# A nanobody against a NifU C-terminal domain

The starting design is a nanobody modelled against a largely helical face of its target, the NIF system FeS cluster assembly NifU C-terminal domain-containing protein. Every structure and binding outcome here comes from computation rather than measurement.

Target sequence: MNKDLLKKKVESALEEIRPFLLSDGGDISLLSINDNIVKVQLMGNCVSCTVNQMTLKNGVEMTIKNHAPQIKEVISVE

Starting nanobody: QVQLVESGGGLVQAGGSLRLSCAASGRTFSDYAMGWFRQAPGKERDIVAAINSNGRRTYYADSVKGRFTISRDNAKNTVYLQMNSLKPEDTAVYYCNATGLDSRRGGFITSWGQGTQVTVSS

Predicted starting complex, target first:
Amino acid sequence: MNKDLLKKKVESALEEIRPFLLSDGGDISLLSINDNIVKVQLMGNCVSCTVNQMTLKNGVEMTIKNHAPQIKEVISVE
Amino acid sequence: QVQLVESGGGLVQAGGSLRLSCAASGRTFSDYAMGWFRQAPGKERDIVAAINSNGRRTYYADSVKGRFTISRDNAKNTVYLQMNSLKPEDTAVYYCNATGLDSRRGGFITSWGQGTQVTVSS
């Protein structure tokens, strides 16, 4: 029903954190939203930030849930 | 957390230049990546440029690459956007953004300025 609004909220969340990602040579893209489960793809040298990877994934999920509280889970694929 | 105040906007003729400043208050400015976004009426807010916390790496949107330069002065807690060869398409409200990971809570801390208007007349 409101997939377009939900998608806009999730995209706003990703845009908010893009300066952090892009300035370190990474990026993030939205792959899908199904059943309030978001799939994203982290790209670039995010692998080189191993100590920060768990914190980064948690921060992305928190940011998405702040913008779209109905989201149940955020899955990082790649 | 930081508070951000943009300045330097205004009306300029096409082909002209402007330099935007974003002054940050707070102790942890050097922990944040900084970005400039812009939003034209009825449009989505889009990233323009970004610079990492120590200033050694930058990003530019394709539409501004070669014309805009982002820089930062961590001693003055300020980030700049030098805008050259301005076009009417650059007309927008420009927003400063500070984004960092909070090691204490494990999430992003993001701050936005209130924006400064840039109008490029043809």
């Amino acid at each position: 029903m409101n997939k377009d609004l939900l998608k806009k909220k999730v995209e706003s969340a990703l845009e908010e954190i893009r300066p952090f990602l892009l300035s370190d040579g990474g990026d993030i893209s939205l792959l899908s939203i199904n059943d309030n489960i978001v799939k994203v793809q982290l790209m670039g040298n995010c692998v080189s930030c191993t100590v920060n990877q768990m914190t980064l994934k948690n921060g992305v999920e928190m940011t998405i849930k702040n913008h779209a509280p109905q989201i149940k889970e955020v899955i990082s694929v790649e | 957390q930081v508070q951000l105040v943009e300045s330097g906007g205004g009306l300029v003729q096409a082909g002209g230049s402007l330099r935007l400043s974003c002054a940050a208050s707070g102790r942890t400015f050097s922990d944040y990546a900084m970005g400039w976004f812009r939003q034209a009426p009825g449009k989505e807010r889009d990233i323009v440029a970004a610079i990492n916390s120590n200033g050694r790496r930058t990003y530019y949107a394709d539409s501004v690459k070669g014309r805009f330069t982002i820089s930062r002065d961590n001693a003055k807690n300020t980030v700049y956007l030098q805008m050259n060869s301005l076009k009417p398409e650059d007309t927008a409200v420009y927003y400063c953004n500070a984004t960092g990971l909070d090691s204490r809570r494990g999430g992003f801390i993001t701050s936005w300025g209130q924006g400064t208007q840039v109008t490029v007349s043809s």

Residues are numbered sequentially along each chain, without an antibody numbering scheme.

In the binder's CDR3 loop, Phe108 lies against target Ile17, Phe20, Leu56, Gly59 and Val60, and Leu101 meets target Phe20, Thr55 and Leu56. Binder Thr99 and Thr110 hydrogen bond to target Glu16, with Thr99 reaching its backbone. Ala33 of CDR1 also touches target Phe20, while CDR2 and the framework cover target Pro19, Leu22 and Ser23.

Each trial makes one or two swaps in the template, meaning the best binder so far.

## CDR3 and CDR2 along the helical face

Trial 1 changes Phe108 to His and Thr110 to Asn, and the target is predicted to find this a far looser partner. The variant cannot be placed reliably. His brings polar nitrogens into the greasy site of Phe108, while Asn alters a hydrogen bond partner of target Glu16. Either could be responsible, and neither is kept.

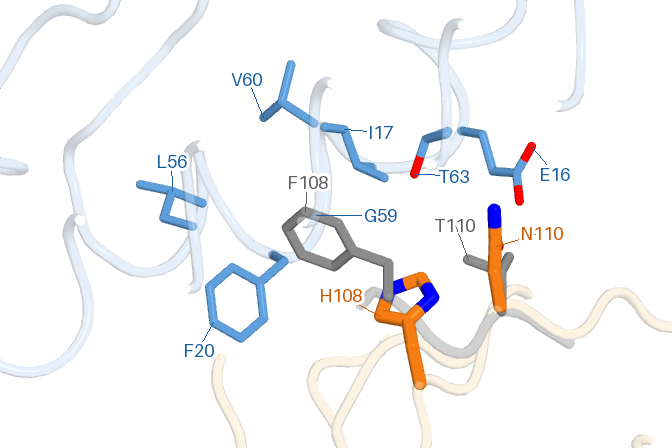
Phe108 to His and Thr110 to Asn, laid onto the earlier pose near target Glu16, Ile17 and Phe20, with old side chains gray, new ones orange and target residues blue. The close-ups each come from a single predicted structure, whose polar contacts are dashed; some don't hold up in repeat predictions, and the text doesn't count them.

In trial 2, Asn52 to Pro behaves in the model as a compromised binder. Asn52 rests against target Ser23, but with Pro no dependable pose emerges. Pro lacks a polar side chain and restricts the backbone, which may unsettle CDR2. Asn stays.

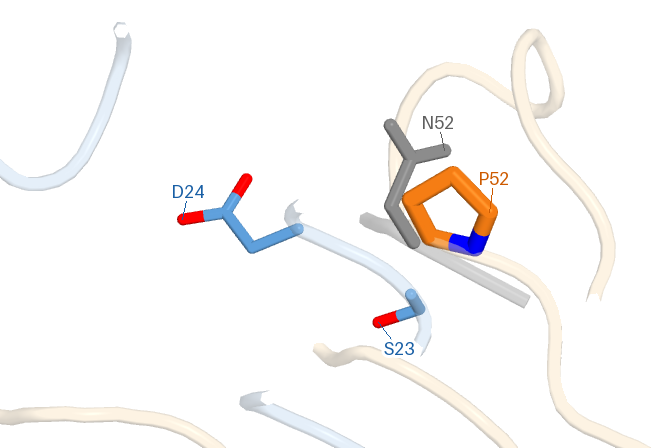
Asn52 to Pro, with target Ser23 and Asp24.

Trial 3 pairs Tyr59 to Phe with Arg105 to Lys, and its estimated affinity is close to the template's. Either ring at 59 contacts target Leu22, suggesting that the hydroxyl adds little, and either basic residue at 105 only grazes target Met62. Binder Ile47 loses touch with target Arg18. The template is unchanged.

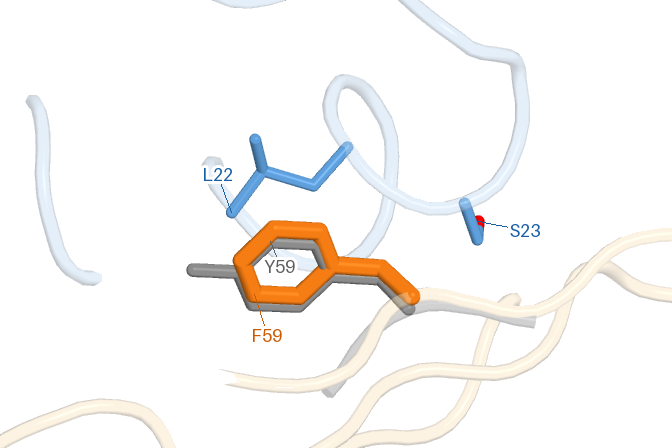
Tyr59 to Phe, with target Leu22 and Ser23.

With Gly107 to Ala and Phe108 to Leu in trial 4, the target is expected to find a much looser partner. No trustworthy pose remains. Leu is hydrophobic but may not fill the site like a flat ring, and Ala could restrict the loop where it skims target Gly59 and Met62. The effects cannot be separated, and both swaps are dropped.

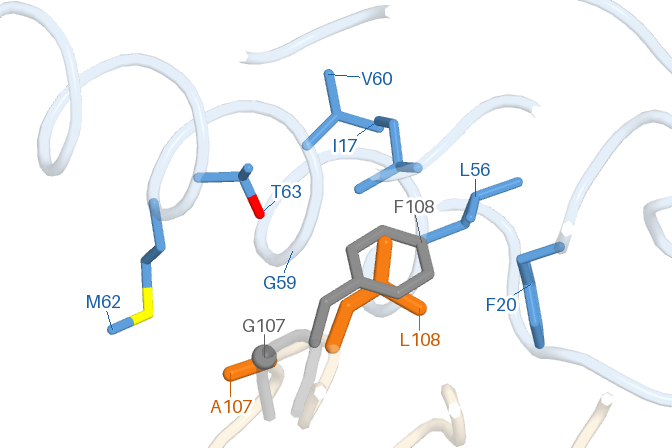
Gly107 to Ala and Phe108 to Leu, with target Ile17, Phe20, Leu56, Gly59 and Met62.

Trial 5, Tyr59 to Phe with Thr99 to Ala, models as a binder equivalent to the template. Phe59 still meets target Leu22. Ala99 gives up the hydrogen bond to the target's Glu16 backbone and only brushes Ile17 and Phe20, and the contact between binder Ile47 and target Arg18 again lapses. That hydrogen bond seems dispensable here, but neither swap is adopted.

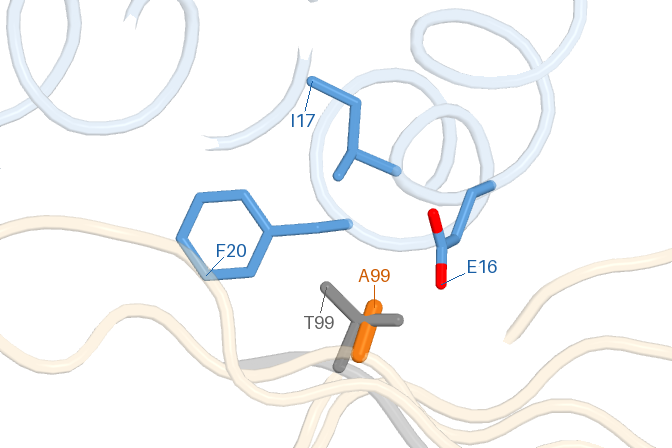
Thr99 to Ala, with target Glu16, Ile17 and Phe20.

## The Glu16 and Ser23 edges

In trial 6, the affinity of the Thr110 to Ser variant is estimated to be higher than the template's. Ser stays against target Glu16, though without the hydrogen bond Thr made. Elsewhere, binder Phe108 gains contact and a backbone hydrogen bond with target Thr63, and binder Ala50 shifts from target Pro19 to Ser23. Framework contacts with target Glu15 and Arg18 disappear. Removing a methyl group may let the binder settle differently. This becomes the template.

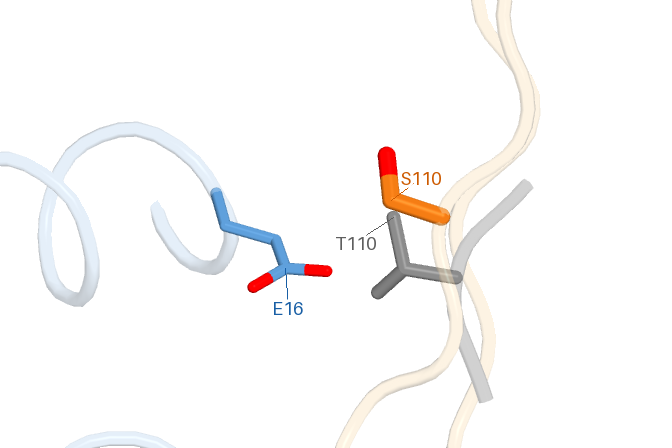
Thr110 to Ser, with target Glu16.

Trial 7 introduces Arg57 to Asn and Ile109 to Val, and the target is predicted to find this a tighter partner. In the template, Arg57 hydrogen bonds to the target's Asp24 backbone. The shorter Asn bonds to the Ser23 backbone instead and touches target Val47. Position 109 only skims target Glu16 with either residue. The visible change is at 57, though the pairing leaves the credit uncertain. Both swaps carry forward.

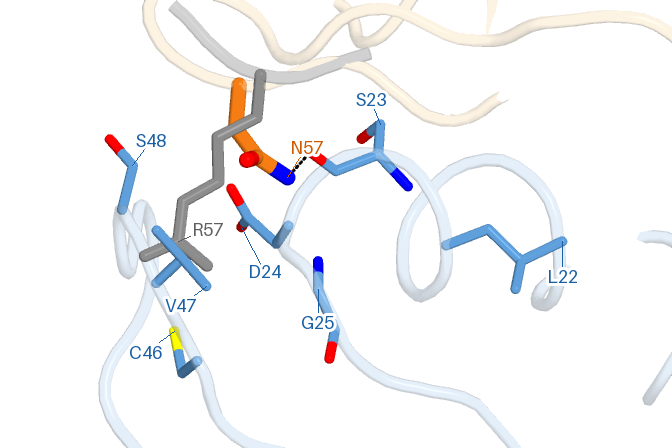
Arg57 to Asn, with target Ser23, Asp24 and Val47.

## Around Phe20 and the neighboring loops

Trial 8, Asn54 to Arg with Leu101 to Tyr, is computed to be a severely compromised binder. In the present template, Asn54 hydrogen bonds to target Ser48 and Leu101 rests against target Val51. The variant has no reliable placement. Both replacements are larger, so crowding at either site is plausible. Neither is retained.

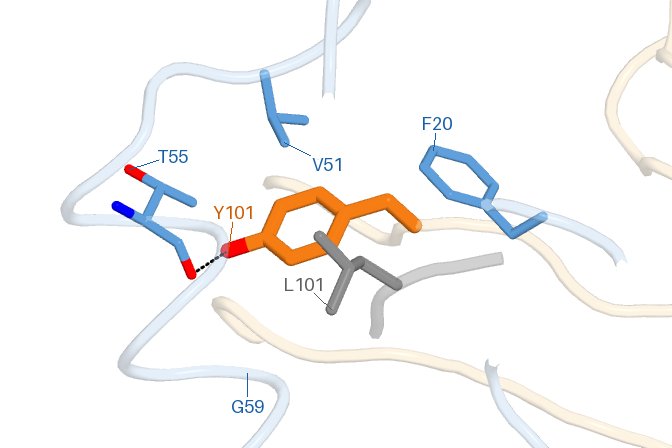
Leu101 to Tyr, with target Phe20, Val51 and Thr55.

For Gly100 to His in trial 9, estimated affinity is far below the template's. Gly100 makes only glancing contact with target Phe20, yet His leaves the pose unresolved. Glycine may supply a backbone shape or clearance that a side chain disturbs, and it stays.

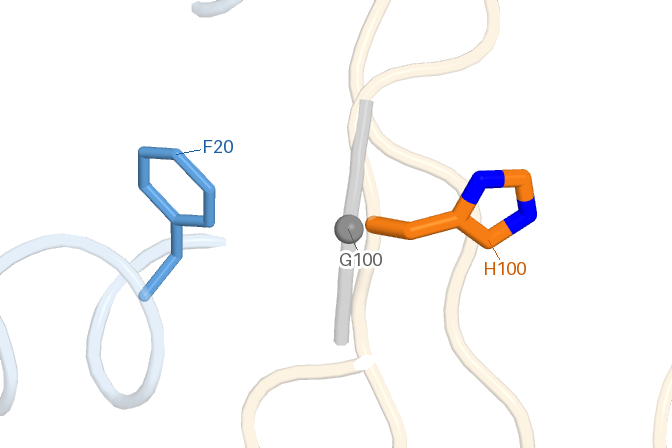
Gly100 to His, with target Phe20.

When trial 10 changes Ser53 to Leu and Gly100 to Ser, the target is expected to find a looser partner. Position 53 trades a faint contact with target Thr50 for one with Phe20, which Ser100 also only grazes. Binder Asn57 loses its bond to target Ser23, and binder Thr99 leaves Phe20. New contacts with target Glu15 and Pro19, including a salt bridge from binder Arg45 to Glu15, apparently fail to compensate. The template stands.

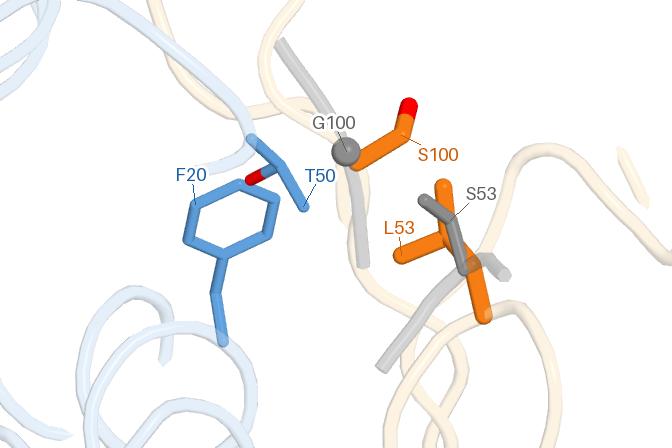
Ser53 to Leu and Gly100 to Ser, with target Phe20 and Thr50.

Trial 11 combines Asn57 to Ile with Ser110 to Gly and behaves computationally as a badly compromised binder. No credible pose is found. Ile cannot reproduce the side-chain hydrogen bonding of Asn near target Ser23. Gly removes the hydroxyl from Ser110, which in this template bonds to target Glu16 through both side chain and backbone. Either loss could matter, and both swaps are discarded.

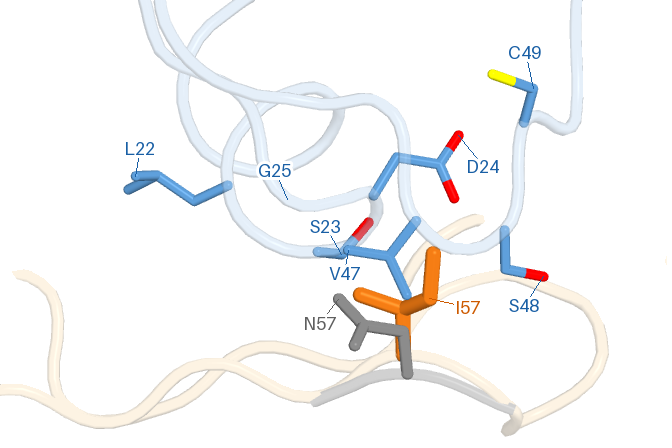
Asn57 to Ile, laid onto the earlier pose near target Ser23, Asp24 and Val47.

Trial 12 makes Thr99 to Asn and Leu101 to Phe, with estimated affinity much lower than the template's. The model cannot seat this variant. Asn puts a polar amide beside target Phe20, and Phe puts a rigid ring beside target Val51. As in trial 8, an aromatic at 101 fares poorly, but again alongside another swap. Neither change survives.

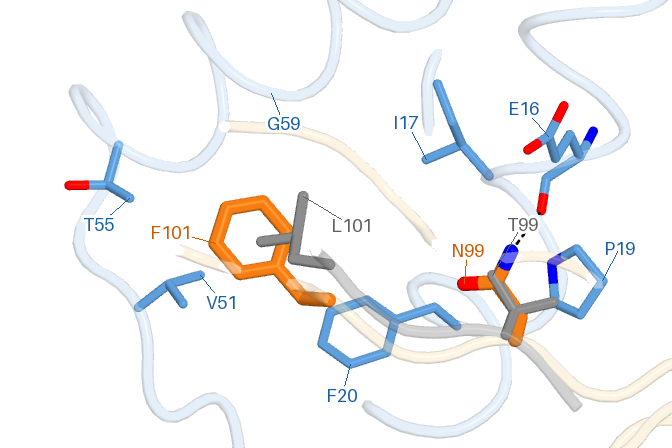
Thr99 to Asn and Leu101 to Phe, with target Phe20 and Val51.

## CDR3 along the Thr55 to Thr63 helix

If Thr28 to Ser and Gly107 to Tyr are engineered in, as in trial 13, the target is predicted to find a tighter partner. Gly107 merely skirts target Gly59, Met62 and Thr63, whereas Tyr lies against Met62 and Thr63. Binder Phe108 gives up target Val60. Position 28 makes no lasting contact with either residue, so the ring covering exposed helix surface is the likelier cause, though it is not tested alone. Both swaps enter the template.

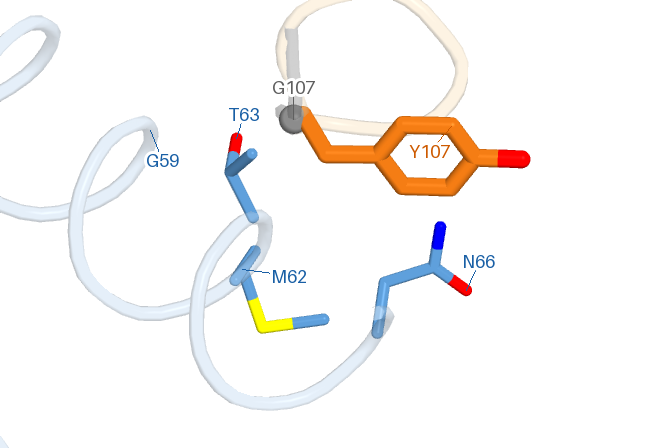
Gly107 to Tyr, with target Gly59, Met62 and Thr63.

In trial 14, Ser103 to Tyr models as a compromised binder. Ser103 has no persistent target contact, and Tyr only brushes target Val51 and Thr55. These contacts do not explain the decline. Ser is retained.

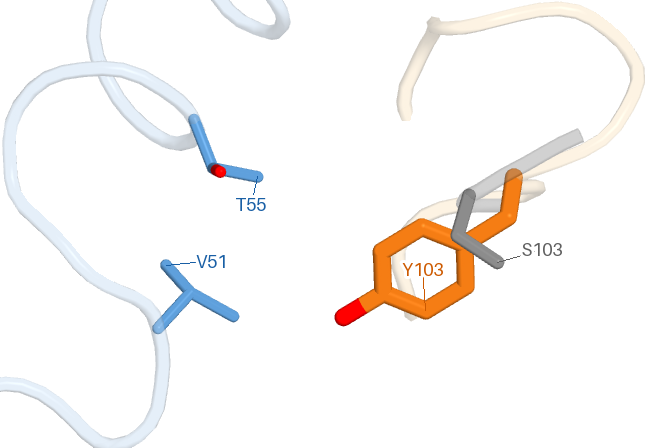
Ser103 to Tyr, with target Val51 and Thr55.

Trial 15 joins Tyr59 to Phe with Phe108 to Gln, and estimated affinity falls far below the template's. The pose becomes indeterminate. Phe59 was tolerated in trials 3 and 5, so suspicion falls on Gln108, a polar amide replacing the ring among target Ile17, Phe20 and Leu56. Both swaps are rejected.

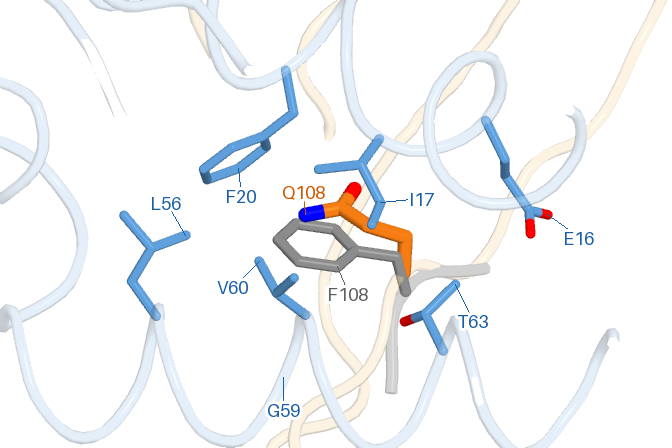
Phe108 to Gln, laid onto the earlier pose near target Ile17, Phe20 and Leu56.

## CDR2 and the base of CDR3

With Asn57 to Arg and Thr99 to Ile in trial 16, the target is expected to find a looser partner. Arg touches target Asp24 but forfeits the bond to the Ser23 backbone. Ile99 meets target Glu16 as well as Phe20, and binder Leu101 returns to target Phe20, Thr55 and Leu56. Meanwhile binder Tyr107 leaves target Met62 and Thr63, and binder Phe108 loses its bond to Thr63. The losses seem to outweigh the gains, and the template holds.

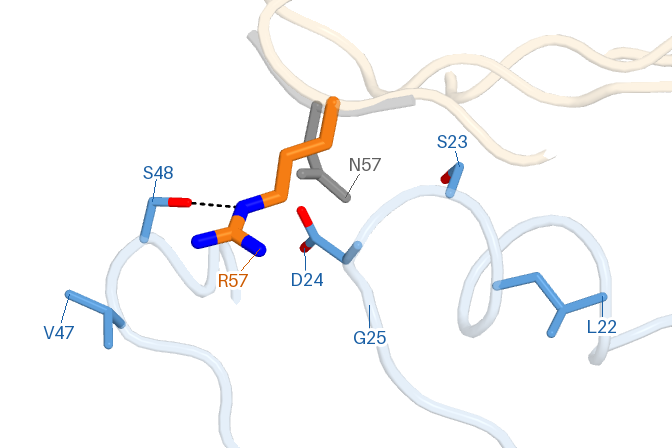
Asn57 to Arg, with target Ser23 and Asp24.

Trial 17 applies Gly100 to His to the current template, and it behaves as a compromised binder in the model. His makes no steady target contact. Binder Phe37, Ala50 and Thr99 regain their starting contacts with target Glu15, Pro19 and the Glu16 backbone, respectively. However, Ala50 leaves target Ser23, and binder Asn52 and Asn57 lose their bonds to target Asp24 and Ser23. As in trial 10, a side chain at 100 accompanies a shift that costs CDR2 hydrogen bonding. Gly remains.

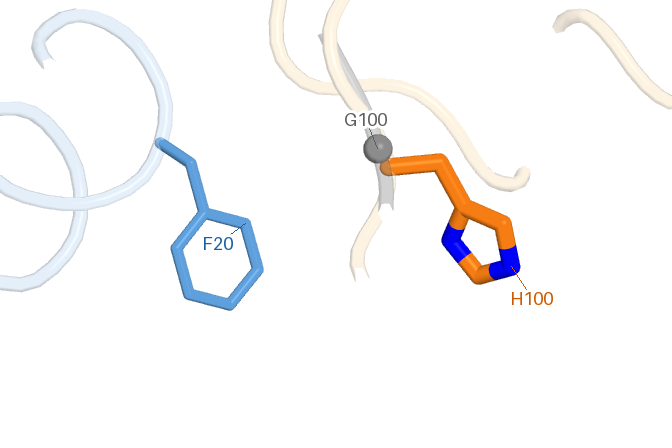
Gly100 to His, with target Phe20.

Trial 18 couples Asn57 to Arg with Thr99 to Pro, and estimated affinity is far lower than the template's. No convincing pose results. Trial 16 shares Arg57 and suffers less, so Pro appears more damaging than Ile beside target Phe20, perhaps by distorting the base of CDR3. Neither swap is kept.

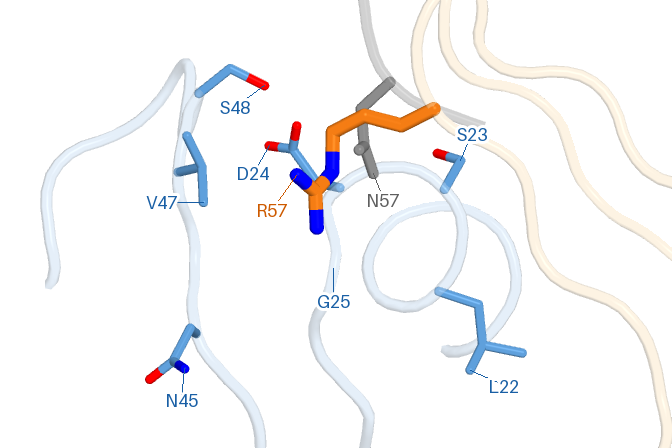
Asn57 to Arg, with target Ser23, Asp24 and Gly25.

## The whole interface

The best design comes from trial 13 and carries Thr28 to Ser, Arg57 to Asn, Gly107 to Tyr, Ile109 to Val and Thr110 to Ser. It is predicted to bind far better than the starting design, with a confidently modelled interface.

Final nanobody: QVQLVESGGGLVQAGGSLRLSCAASGRSFSDYAMGWFRQAPGKERDIVAAINSNGRNTYYADSVKGRFTISRDNAKNTVYLQMNSLKPEDTAVYYCNATGLDSRRGYFVSSWGQGTQVTVSS

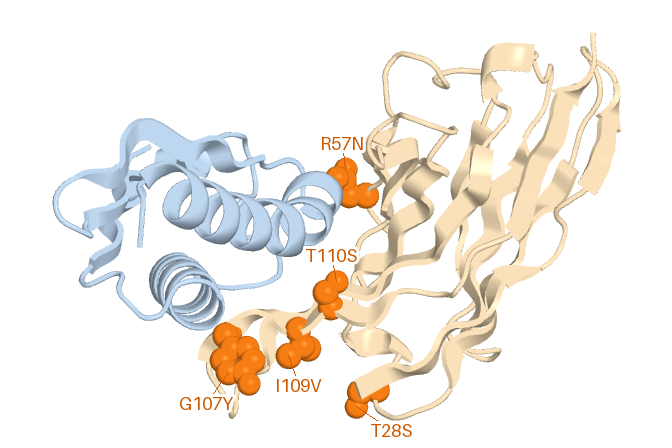
The final complex, with the target pale blue, the binder pale orange and side chains that differ from the start as orange spheres.

The predictions favor a hydrophobic center, with binder Phe108 among target Ile17, Phe20, Leu56, Gly59 and Thr63, and Tyr107 beside it covering target Met62 and Thr63. Binder Ala33 and Thr99 flank target Phe20, while Phe37, Ile47 and an aromatic ring at 59 cover target Pro19 and Leu22.

At the edges, they favor compact polar side chains: Ser110 against target Glu16, Asn52 bonding to target Asp24, and Asn57 bonding to the target's Ser23 backbone. At the base of CDR3, they favor a small residue at 99 and glycine at 100.

The clearest swaps to avoid are Pro at 52 or 99, His at 100 and Tyr at 103. Replacing Phe108 or placing an aromatic at 101 also looks unfavorable, although that evidence comes from paired swaps. Above all, the predictions disfavor added contacts that come at the expense of the hydrogen bonds to target Ser23, Asp24 and Thr63.